Designing a minibinder against a bacterial zinc-binding protein

The chemical problem at this site is to cover a mixed surface with a small helical protein. A strand offers backbone groups that can take hydrogen bonds, a helix carries hydrophobic side chains, and charged residues lie around both. A binder has to cover the greasy parts while leaving the polar groups either paired or in water.

The target is a bacterial zinc-binding protein, or possibly one domain of it: MNAPQKTDKSFPLVYSCSGCSSAAQTANKVAIVLDREHVAEMSCIAGVGGDVPKLVKVAKSGRPIIGIDGCALACVKNVLRRHGVEPAVWHELSQYEVEKIYGQDYDPENVAKVTAIVKESLSVLDC

The starting design is a 65-residue minibinder: SHNSERYYHKLLQLLIEMKRKLKAGKLSVKEARRYYKEAVRLYKKAGSKTLMRAAEKLLKAAKAQ

Computed backbone of the complex, before any changes:
Amino acid sequence: MNAPQKTDKSFPLVYSCSGCSSAAQTANKVAIVLDREHVAEMSCIAGVGGDVPKLVKVAKSGRPIIGIDGCALACVKNVLRRHGVEPAVWHELSQYEVEKIYGQDYDPENVAKVTAIVKESLSVLDC
Amino acid sequence: SHNSERYYHKLLQLLIEMKRKLKAGKLSVKEARRYYKEAVRLYKKAGSKTLMRAAEKLLKAAKAQ
Repeated sequence: MNAPQKTDKSFPLVYSCSGCSSAAQTANKVAIVLDREHVAEMSCIAGVGGDVPKLVKVAKSGRPIIGIDGCALACVKNVLRRHGVEPAVWHELSQYEVEKIYGQDYDPENVAKVTAIVKESLSVLDC
Repeated sequence: SHNSERYYHKLLQLLIEMKRKLKAGKLSVKEARRYYKEAVRLYKKAGSKTLMRAAEKLLKAAKAQ
């Protein structure tokens, strides 16, 4: 497919945590789904955490940010805050009964549930 | 802090609920004011200006229905 990806500055950015638990993997898959559906542009939290200048510049661009953490440590939120960036909405998945299980992949039903909640939160912001 | 984050999620869930009721035509002005008062209380602990603006817009929308 040669169609351009959404690079429109009006799309929100989405960042997911990258941990190995089922909840972290759920967060990652939700971000991918939002990007593939052209609801948001997924960007690299690892690059922001590593202070990679291009990726920090994207995070600081002023675009609305969706932060998705599957882990109570709130790695996405904390990485962004290191650079003075606040998500427009932030989701921590234990709030949605997504179990954090080490050694286990995401459950597609949880991915669908969380994706719907994230979209609802965007609708709240649009009022 | 963990307490601020808990109040943030309560505020977000409150506004999602408020929006659902508004869209369904089930949100009276009196009820919208109750949601808004609770949103203000949670905002003082959570600190999200973005969610507080959303609460203000939802109250305004309920008054205009």

All structures and outcomes here are computed, so the binding effects, however reasonable they sound, remain predictions that no experiment has checked.

At the start, the binder's first helix runs from the target's Lys77 and Trp90 to its Glu120 and Val124, while the third helix meets the target's Ala88, Val124 and Cys127. Each variant is made from, and compared with, the best design so far, which I call the baseline.

1. Changing leucine 58 to alanine is predicted to diminish binding severely. In the baseline, Leu58 on the binder's third helix rests against Cys127, the last residue of the target chain. The variant cannot be placed on the target with any confidence. Alanine keeps only a methyl group, so it probably falls short of Cys127, though it may also weaken the packing of the binder itself. Leu58 stays.

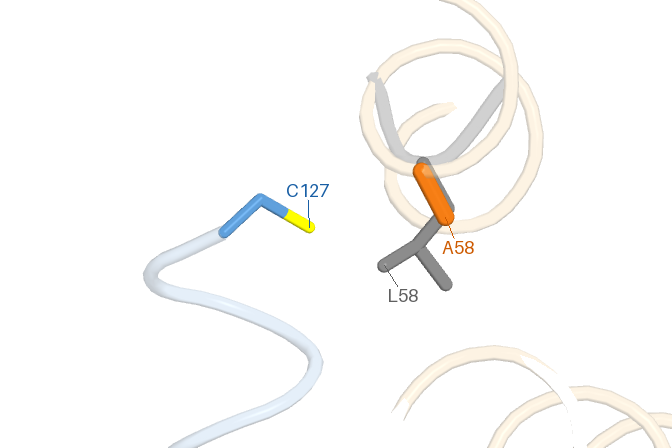
Leucine 58 to alanine beside the target's Cys127, with the variant laid onto the earlier design's pose, the old side chain in gray, the new one in orange and target residues in blue. These views use one predicted model apiece and draw its polar contacts as dashes; only those that persist from model to model count as bonds in the text.

2. Histidine 9 to tyrosine, together with leucine 42 to isoleucine, ranks lower. His9 on the first helix lies against the target's Trp90, His91, Glu92 and Gln95. Tyrosine keeps most of that packing and adds hydrogen bonds to the backbone of Trp90 and Glu92, while position 42 on the second helix has no lasting target contact either way. Further along, the binder's Leu12 and Ile16 gain contacts, but its Lys19 loses a hydrogen bond to the target's Ser123 and its packing on Val124. A local gain may be paid for elsewhere, but the two changes cannot be separated, and neither is kept.

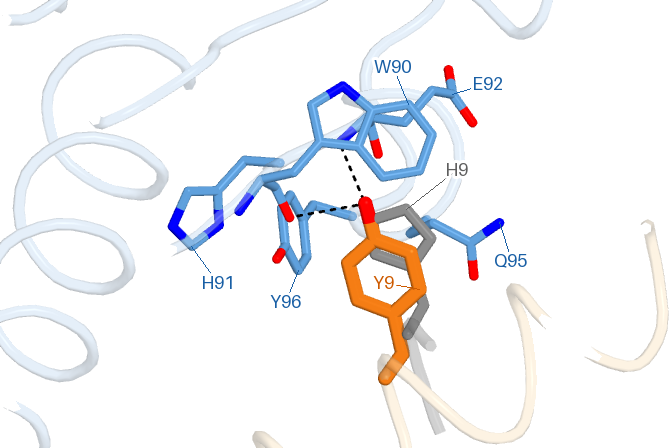
Histidine 9 to tyrosine, with the target's Trp90, His91, Glu92, Gln95 and Tyr96.

3. The pairing of tyrosine 8 to leucine with threonine 50 to isoleucine is expected to hurt badly. Tyr8 on the first helix both packs against the target's Trp90 and hydrogen bonds to its backbone, and Thr50 on the third helix touches the target's Ala88. No reliable complex emerges for the variant. Each change removes a hydroxyl, and leucine also gives up the aromatic ring, but either could be responsible. The baseline stands.

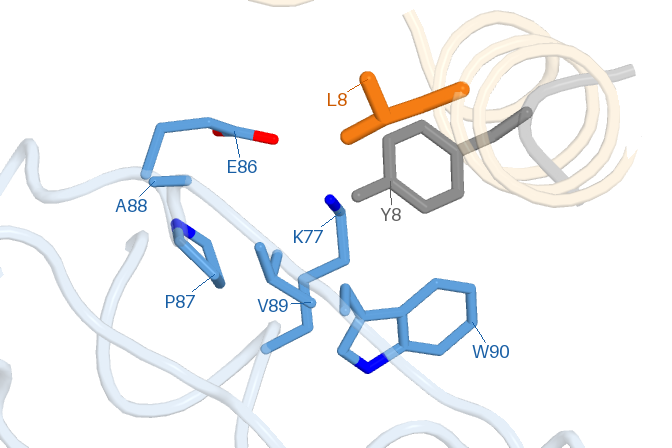
Tyrosine 8 to leucine, near the target's Lys77 and the stretch from Glu86 to Trp90.

4. On its own, tyrosine 8 to asparagine ranks far lower. Again the binder finds no convincing position, and this time the loss belongs to position 8 alone. Asparagine can form hydrogen bonds, but it is much shorter and has no ring to lay against the target's Trp90. Polarity alone apparently cannot replace tyrosine's reach and surface, so Tyr8 remains.

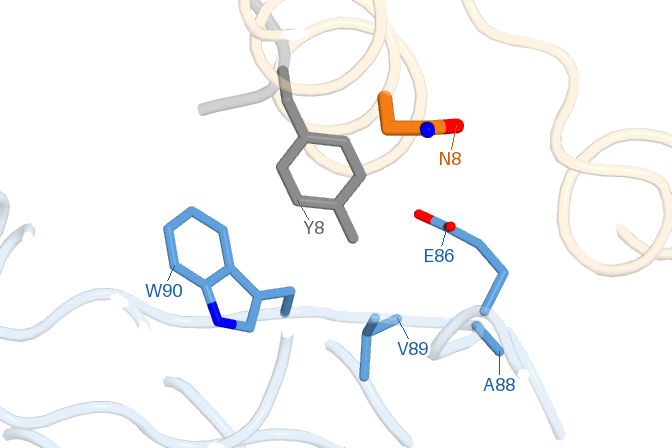
Tyrosine 8 to asparagine, with the target's Glu86, Ala88, Val89 and Trp90.

5. Tyrosine 8 to phenylalanine plus histidine 9 to asparagine is predicted to be very damaging. These neighbors supply the baseline's hold on the target strand from Trp90 to Glu92, and with both changed the binding geometry becomes uncertain. Phenylalanine keeps the ring but lacks the hydroxyl, which would fit a need for the hydrogen bond to Trp90. Since His9 loses its ring at the same time, that is only a suggestion. Both changes are dropped.

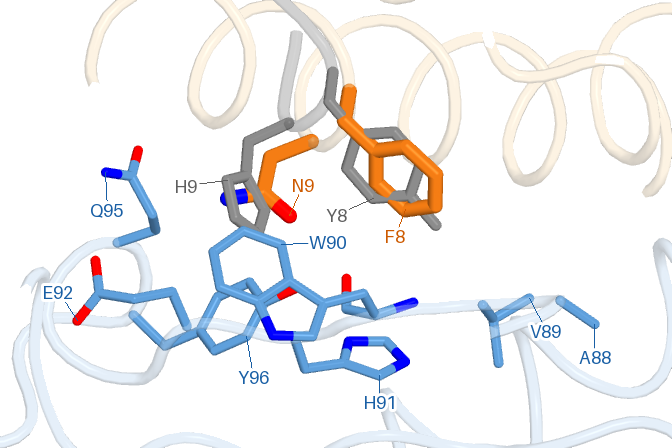
Histidine 9 to asparagine and tyrosine 8 to phenylalanine, with the target's Ala88 to Glu92, Gln95 and Tyr96.

6. Changing threonine 50 to tryptophan is predicted to boost binding. Threonine touches only the target's Ala88, whereas tryptophan spreads over the loop residues Pro64, Glu86 and Ala88 and hydrogen bonds to the backbone of Glu86. The binder's Ser48 and the backbone of Lys49 also bond to Glu86, although Lys19 loosens its hold on the target's Ser123 and Val124. This patch seems able to take a side chain that combines packing with a hydrogen bond, which need not mean that size itself is the benefit. This variant becomes the baseline.

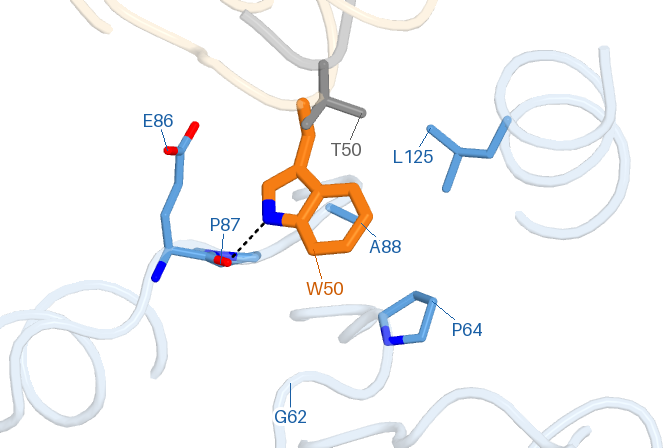
Threonine 50 to tryptophan, among the target's Gly62, Pro64, Glu86, Pro87, Ala88 and Leu125.

7. With histidine 9 to threonine and arginine 20 to lysine, the design ranks lower. His9, now lying against the target's Gln95 and Tyr96, gives way to a threonine that hydrogen bonds to Gln95 but no longer reaches Tyr96. On the same helix, Lys20 preserves arginine's salt bridge to the target's Glu120 and packs against it. Lysine's amine offers fewer hydrogen bonding options than arginine's guanidinium, but the contacts do not clearly explain the decline. Neither change goes forward.

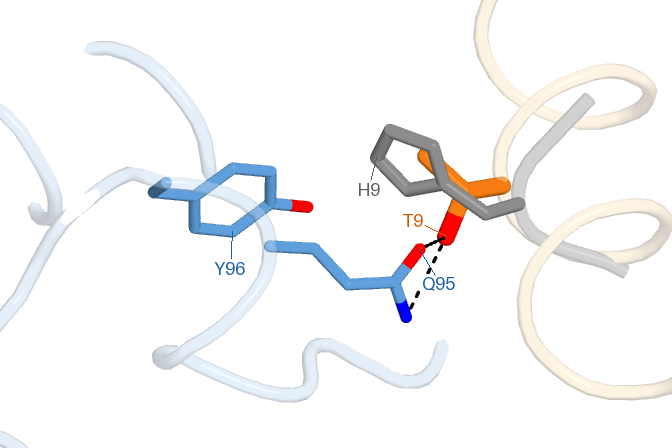
Histidine 9 to threonine, beside the target's Gln95 and Tyr96.

8. Glutamate 5 to aspartate is expected to help. Both residues, near the start of the first helix, form a salt bridge with the target's Lys77 and pack on Trp90, so the contacts do not account for the gain. One possibility is that the shorter side chain presents the same charge with less flexibility to give up on binding. Asp5 joins Trp50 in the baseline.

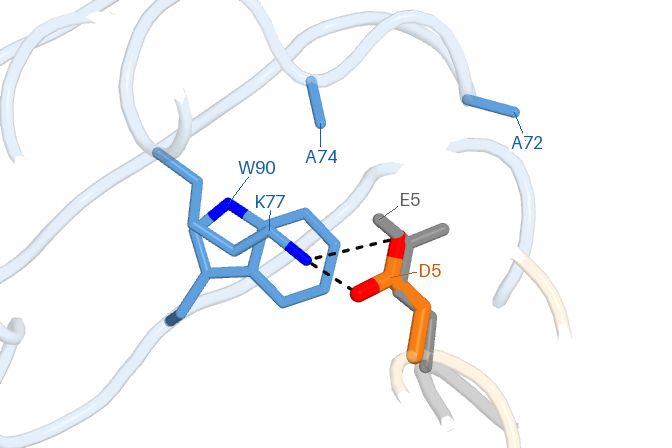
Glutamate 5 to aspartate, with the target's Ala72, Ala74, Lys77 and Trp90.

9. Leucine 51 to tryptophan is predicted to diminish binding sharply. Leu51 on the third helix only grazes the target's Ala88 and Val89, while tryptophan presses against Val89, Ser121, Val124 and Leu125. Meanwhile the binder's Leu15 loses Val124, and Ser48 and Lys49 lose their hydrogen bonds to the target's Glu86. The large ring probably acts as a wedge, making its own contacts by displacing others. Leu51 is retained.

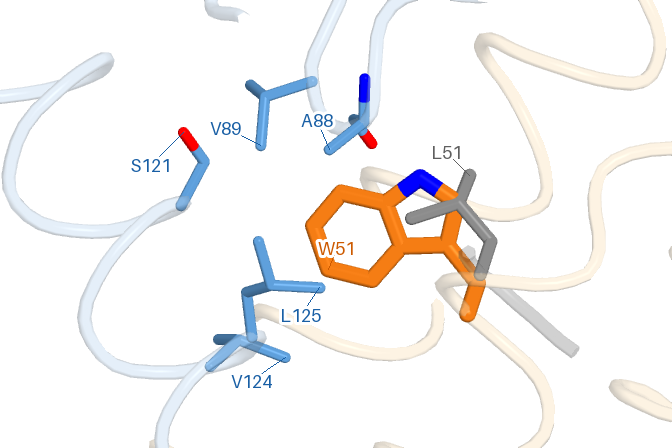
Leucine 51 to tryptophan, with the target's Ala88, Val89, Ser121, Val124 and Leu125.

10. Replacing arginine 20 with tryptophan is expected to hurt. The salt bridge to the target's Glu120 disappears, and tryptophan finds no consistent partner in its place. A new contact between the binder's Leu12 and the target's Ser121 does not make up the difference. A neutral ring is presumably a poor match for this carboxylate, and the baseline keeps Arg20.

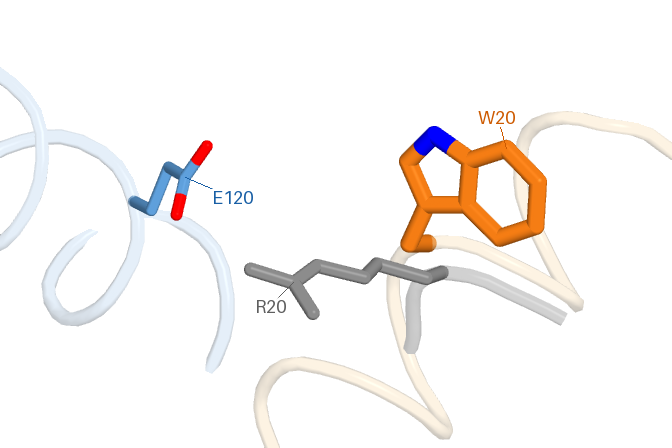
Arginine 20 to tryptophan, near the target's Glu120.

11. Tryptophan 50 to serine is predicted to be tolerated, ranking about level with the baseline. Serine gives up the target's Pro64, Glu86 and Pro87, and the bonds from the binder's Ser48 and Lys49 to Glu86 go too. In exchange it packs on the target's Ala88 and hydrogen bonds to its backbone, and the binder's Leu12 meets Val89. So bulk is not essential here. Tryptophan and serine each bond to the loop backbone, which the original threonine does not, and that may be what matters. With no gain from the change, Trp50 stays.

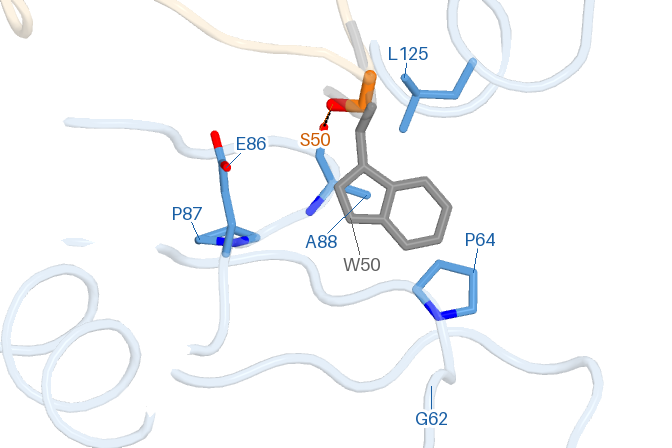
Tryptophan 50 to serine, among the target's Gly62, Pro64, Glu86, Pro87, Ala88 and Leu125.

12. The variant with leucine 15 to valine ranks lower. Valine on the first helix still touches the target's Val124, and the binder's Leu51 now does too, but Lys19 loses its hydrogen bond to the backbone of the target's Ser123. Valine is shorter and branches close to the backbone, which suits helices less well, so it may disturb how this segment sits. Leu15 is kept.

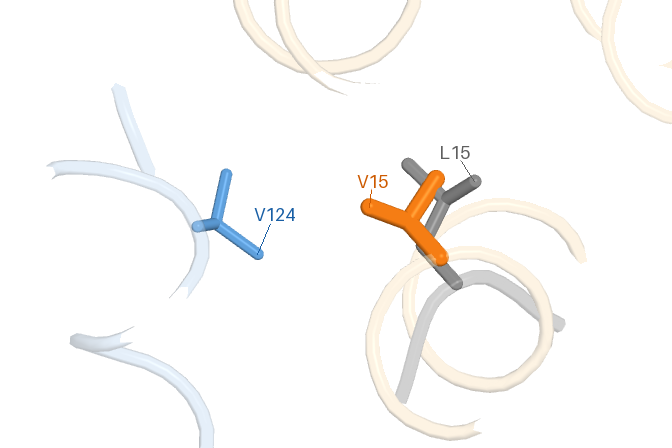
Leucine 15 to valine, against the target's Val124.

13. Histidine 9 to threonine, this time alone, is expected to make little difference. Threonine retains the hydrogen bond and packing with the target's Gln95 and loses Tyr96. The binder's Asp5 gains a backbone hydrogen bond to Gln95 but comes near the like charge of Glu92, and Leu12 picks up the target's Ser121, so gains and losses may cancel. This points toward Lys20 as the problem in variant 7, although the baseline has since acquired Asp5. His9 remains.

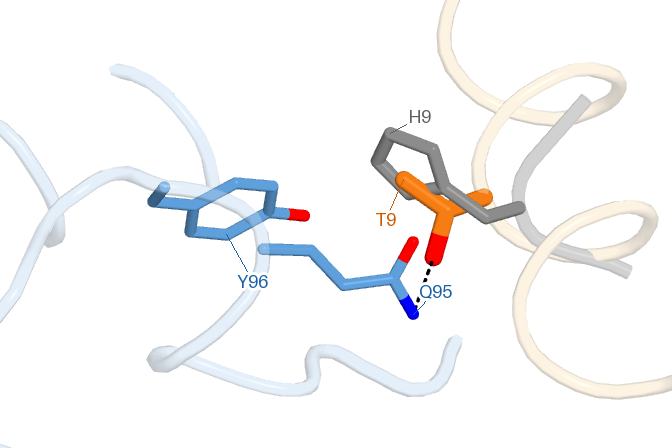
Histidine 9 to threonine, with the target's Gln95 and Tyr96.

14. Changing alanine 54 to valine is predicted to be damaging. Either residue on the third helix packs on the target's Val124, but with valine present the binder's Leu15 loses its own contact there. The space around Val124 seems tight enough that extra bulk from this side crowds out a neighbor. Ala54 stays in place.

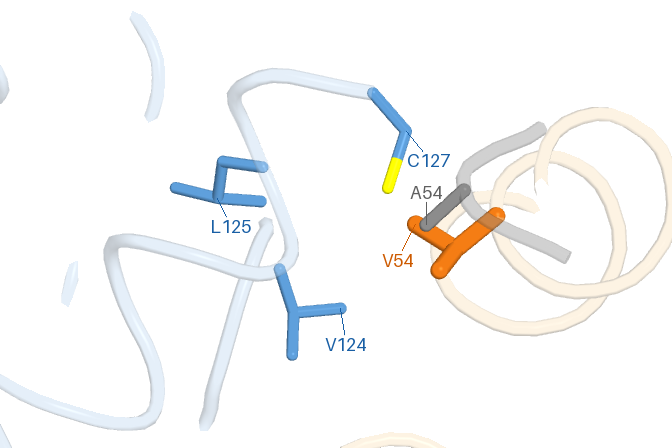
Alanine 54 to valine, with the target's Val124, Leu125 and Cys127.

15. Aspartate 5 to histidine combined with tryptophan 50 to serine ranks far lower. The baseline uses these positions to hold the target's Lys77 and Trp90 and the loop around Ala88, and the variant has no trustworthy placement. Because Ser50 alone is tolerated on this same baseline, suspicion falls on His5, which lacks the negative charge to pair with Lys77. The two changes could also compound each other. Both are discarded.

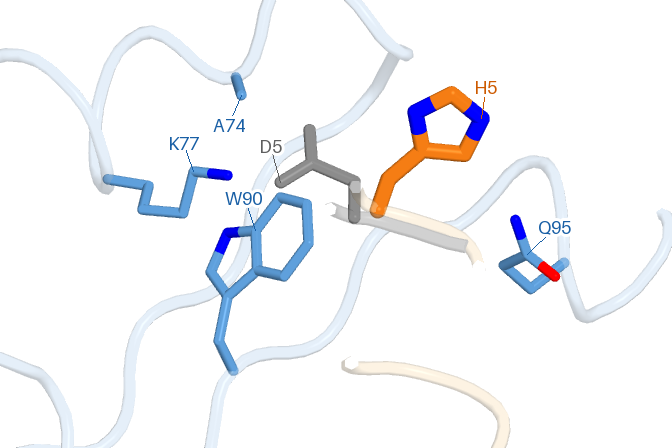
Aspartate 5 to histidine, laid onto the earlier design's pose, with the target's Ala74, Lys77, Trp90 and Gln95.

16. Tyrosine 8 to arginine is expected to hurt a great deal. Arginine leaves the target's Trp90 for a salt bridge with Glu86, close to the like charge of Arg81, and the binder shifts position. Its Asp5 gains a salt bridge to Arg81 but approaches Glu86 and loses Trp90, while His9 loses its packing on Gln95 and Ser48 its bond to Glu86. New ion pairs amid like charges appear to be a poor trade for tyrosine's fit on the strand. The baseline is unchanged.

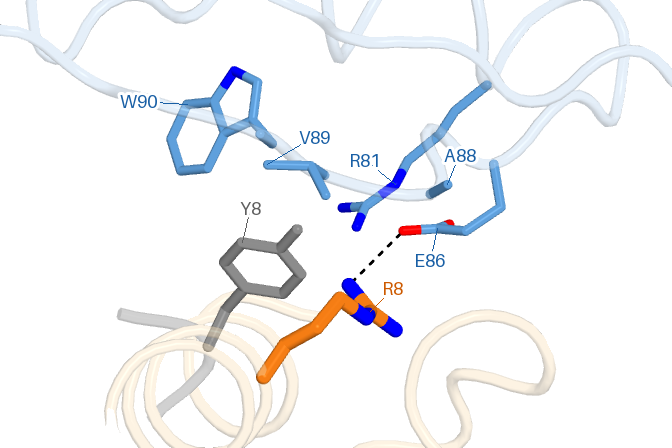
Tyrosine 8 to arginine, with the target's Arg81, Glu86, Ala88, Val89 and Trp90.

17. Glutamine 13 to leucine together with lysine 19 to phenylalanine is predicted to be advantageous. Position 13 on the first helix only brushes the target's Tyr96, before and after. Lys19 touches Ser123 and bonds to its backbone, whereas phenylalanine lies across the target's Glu120, Ser123, Val124 and Cys127. The binder's His9 gains hydrogen bonds to the backbone of Trp90 and Glu92, and Leu12 meets Val89, while Leu15 loses Val124, Ile16 loses Ser121 and Ser48 loses Glu86. The broader cover from Phe19 is a plausible cause, but neither change is tested alone. Both are carried forward.

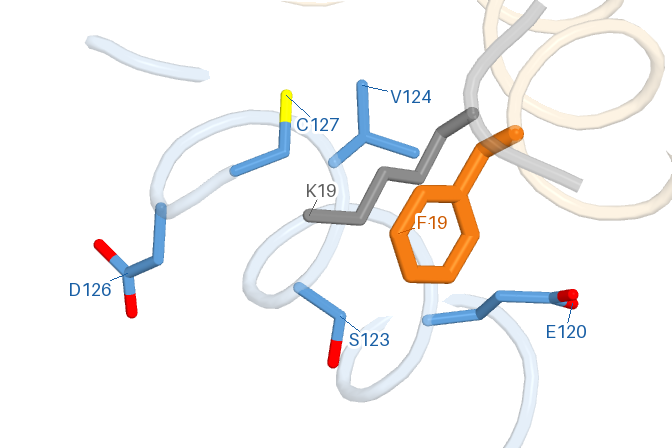
Lysine 19 to phenylalanine, with the target's Glu120, Ser123, Val124, Asp126 and Cys127.

Variant 17 is the best design overall, carrying Asp5, Leu13, Phe19 and Trp50. It ranks far higher than the start, and its interface is predicted with confidence.

The final sequence is: SHNSDRYYHKLLLLLIEMFRKLKAGKLSVKEARRYYKEAVRLYKKAGSKWLMRAAEKLLKAAKAQ

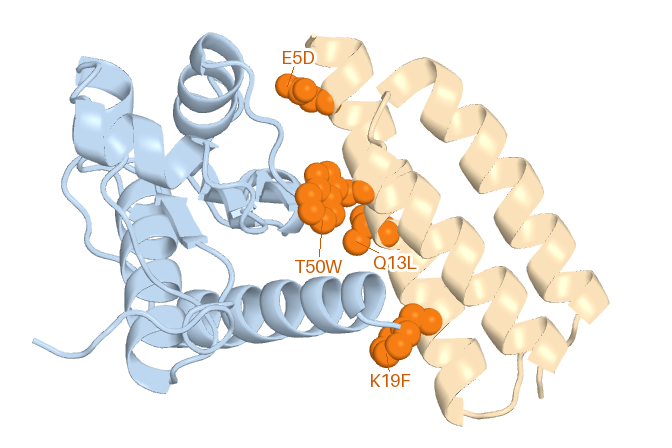
The whole final complex, with the target in pale blue, the binder in pale orange and the side chains that differ from the start as orange spheres.

For this target, the predictions favor a binder anchored on the strand around the target's Trp90. Binder position 8 wants tyrosine, with its ring and its hydrogen bond to the backbone, and position 5 wants an acid facing the target's Lys77, preferably aspartate. Position 9 accepts histidine or threonine beside the target's Gln95. At position 50, tryptophan and serine both serve, perhaps because each bonds to the backbone of the target's loop.

Along the target's last helix, the predictions favor arginine at binder position 20 for Glu120, leucine at 15, a small alanine at 54 against Val124, and leucine at 58 against Cys127. Phenylalanine at 19 is favored in the company of leucine at 13. They argue against replacing Tyr8, removing the charge at 5 or 20, shortening 15 or 58, and adding bulk at 51 or 54, where a larger side chain appears to displace contacts already in place.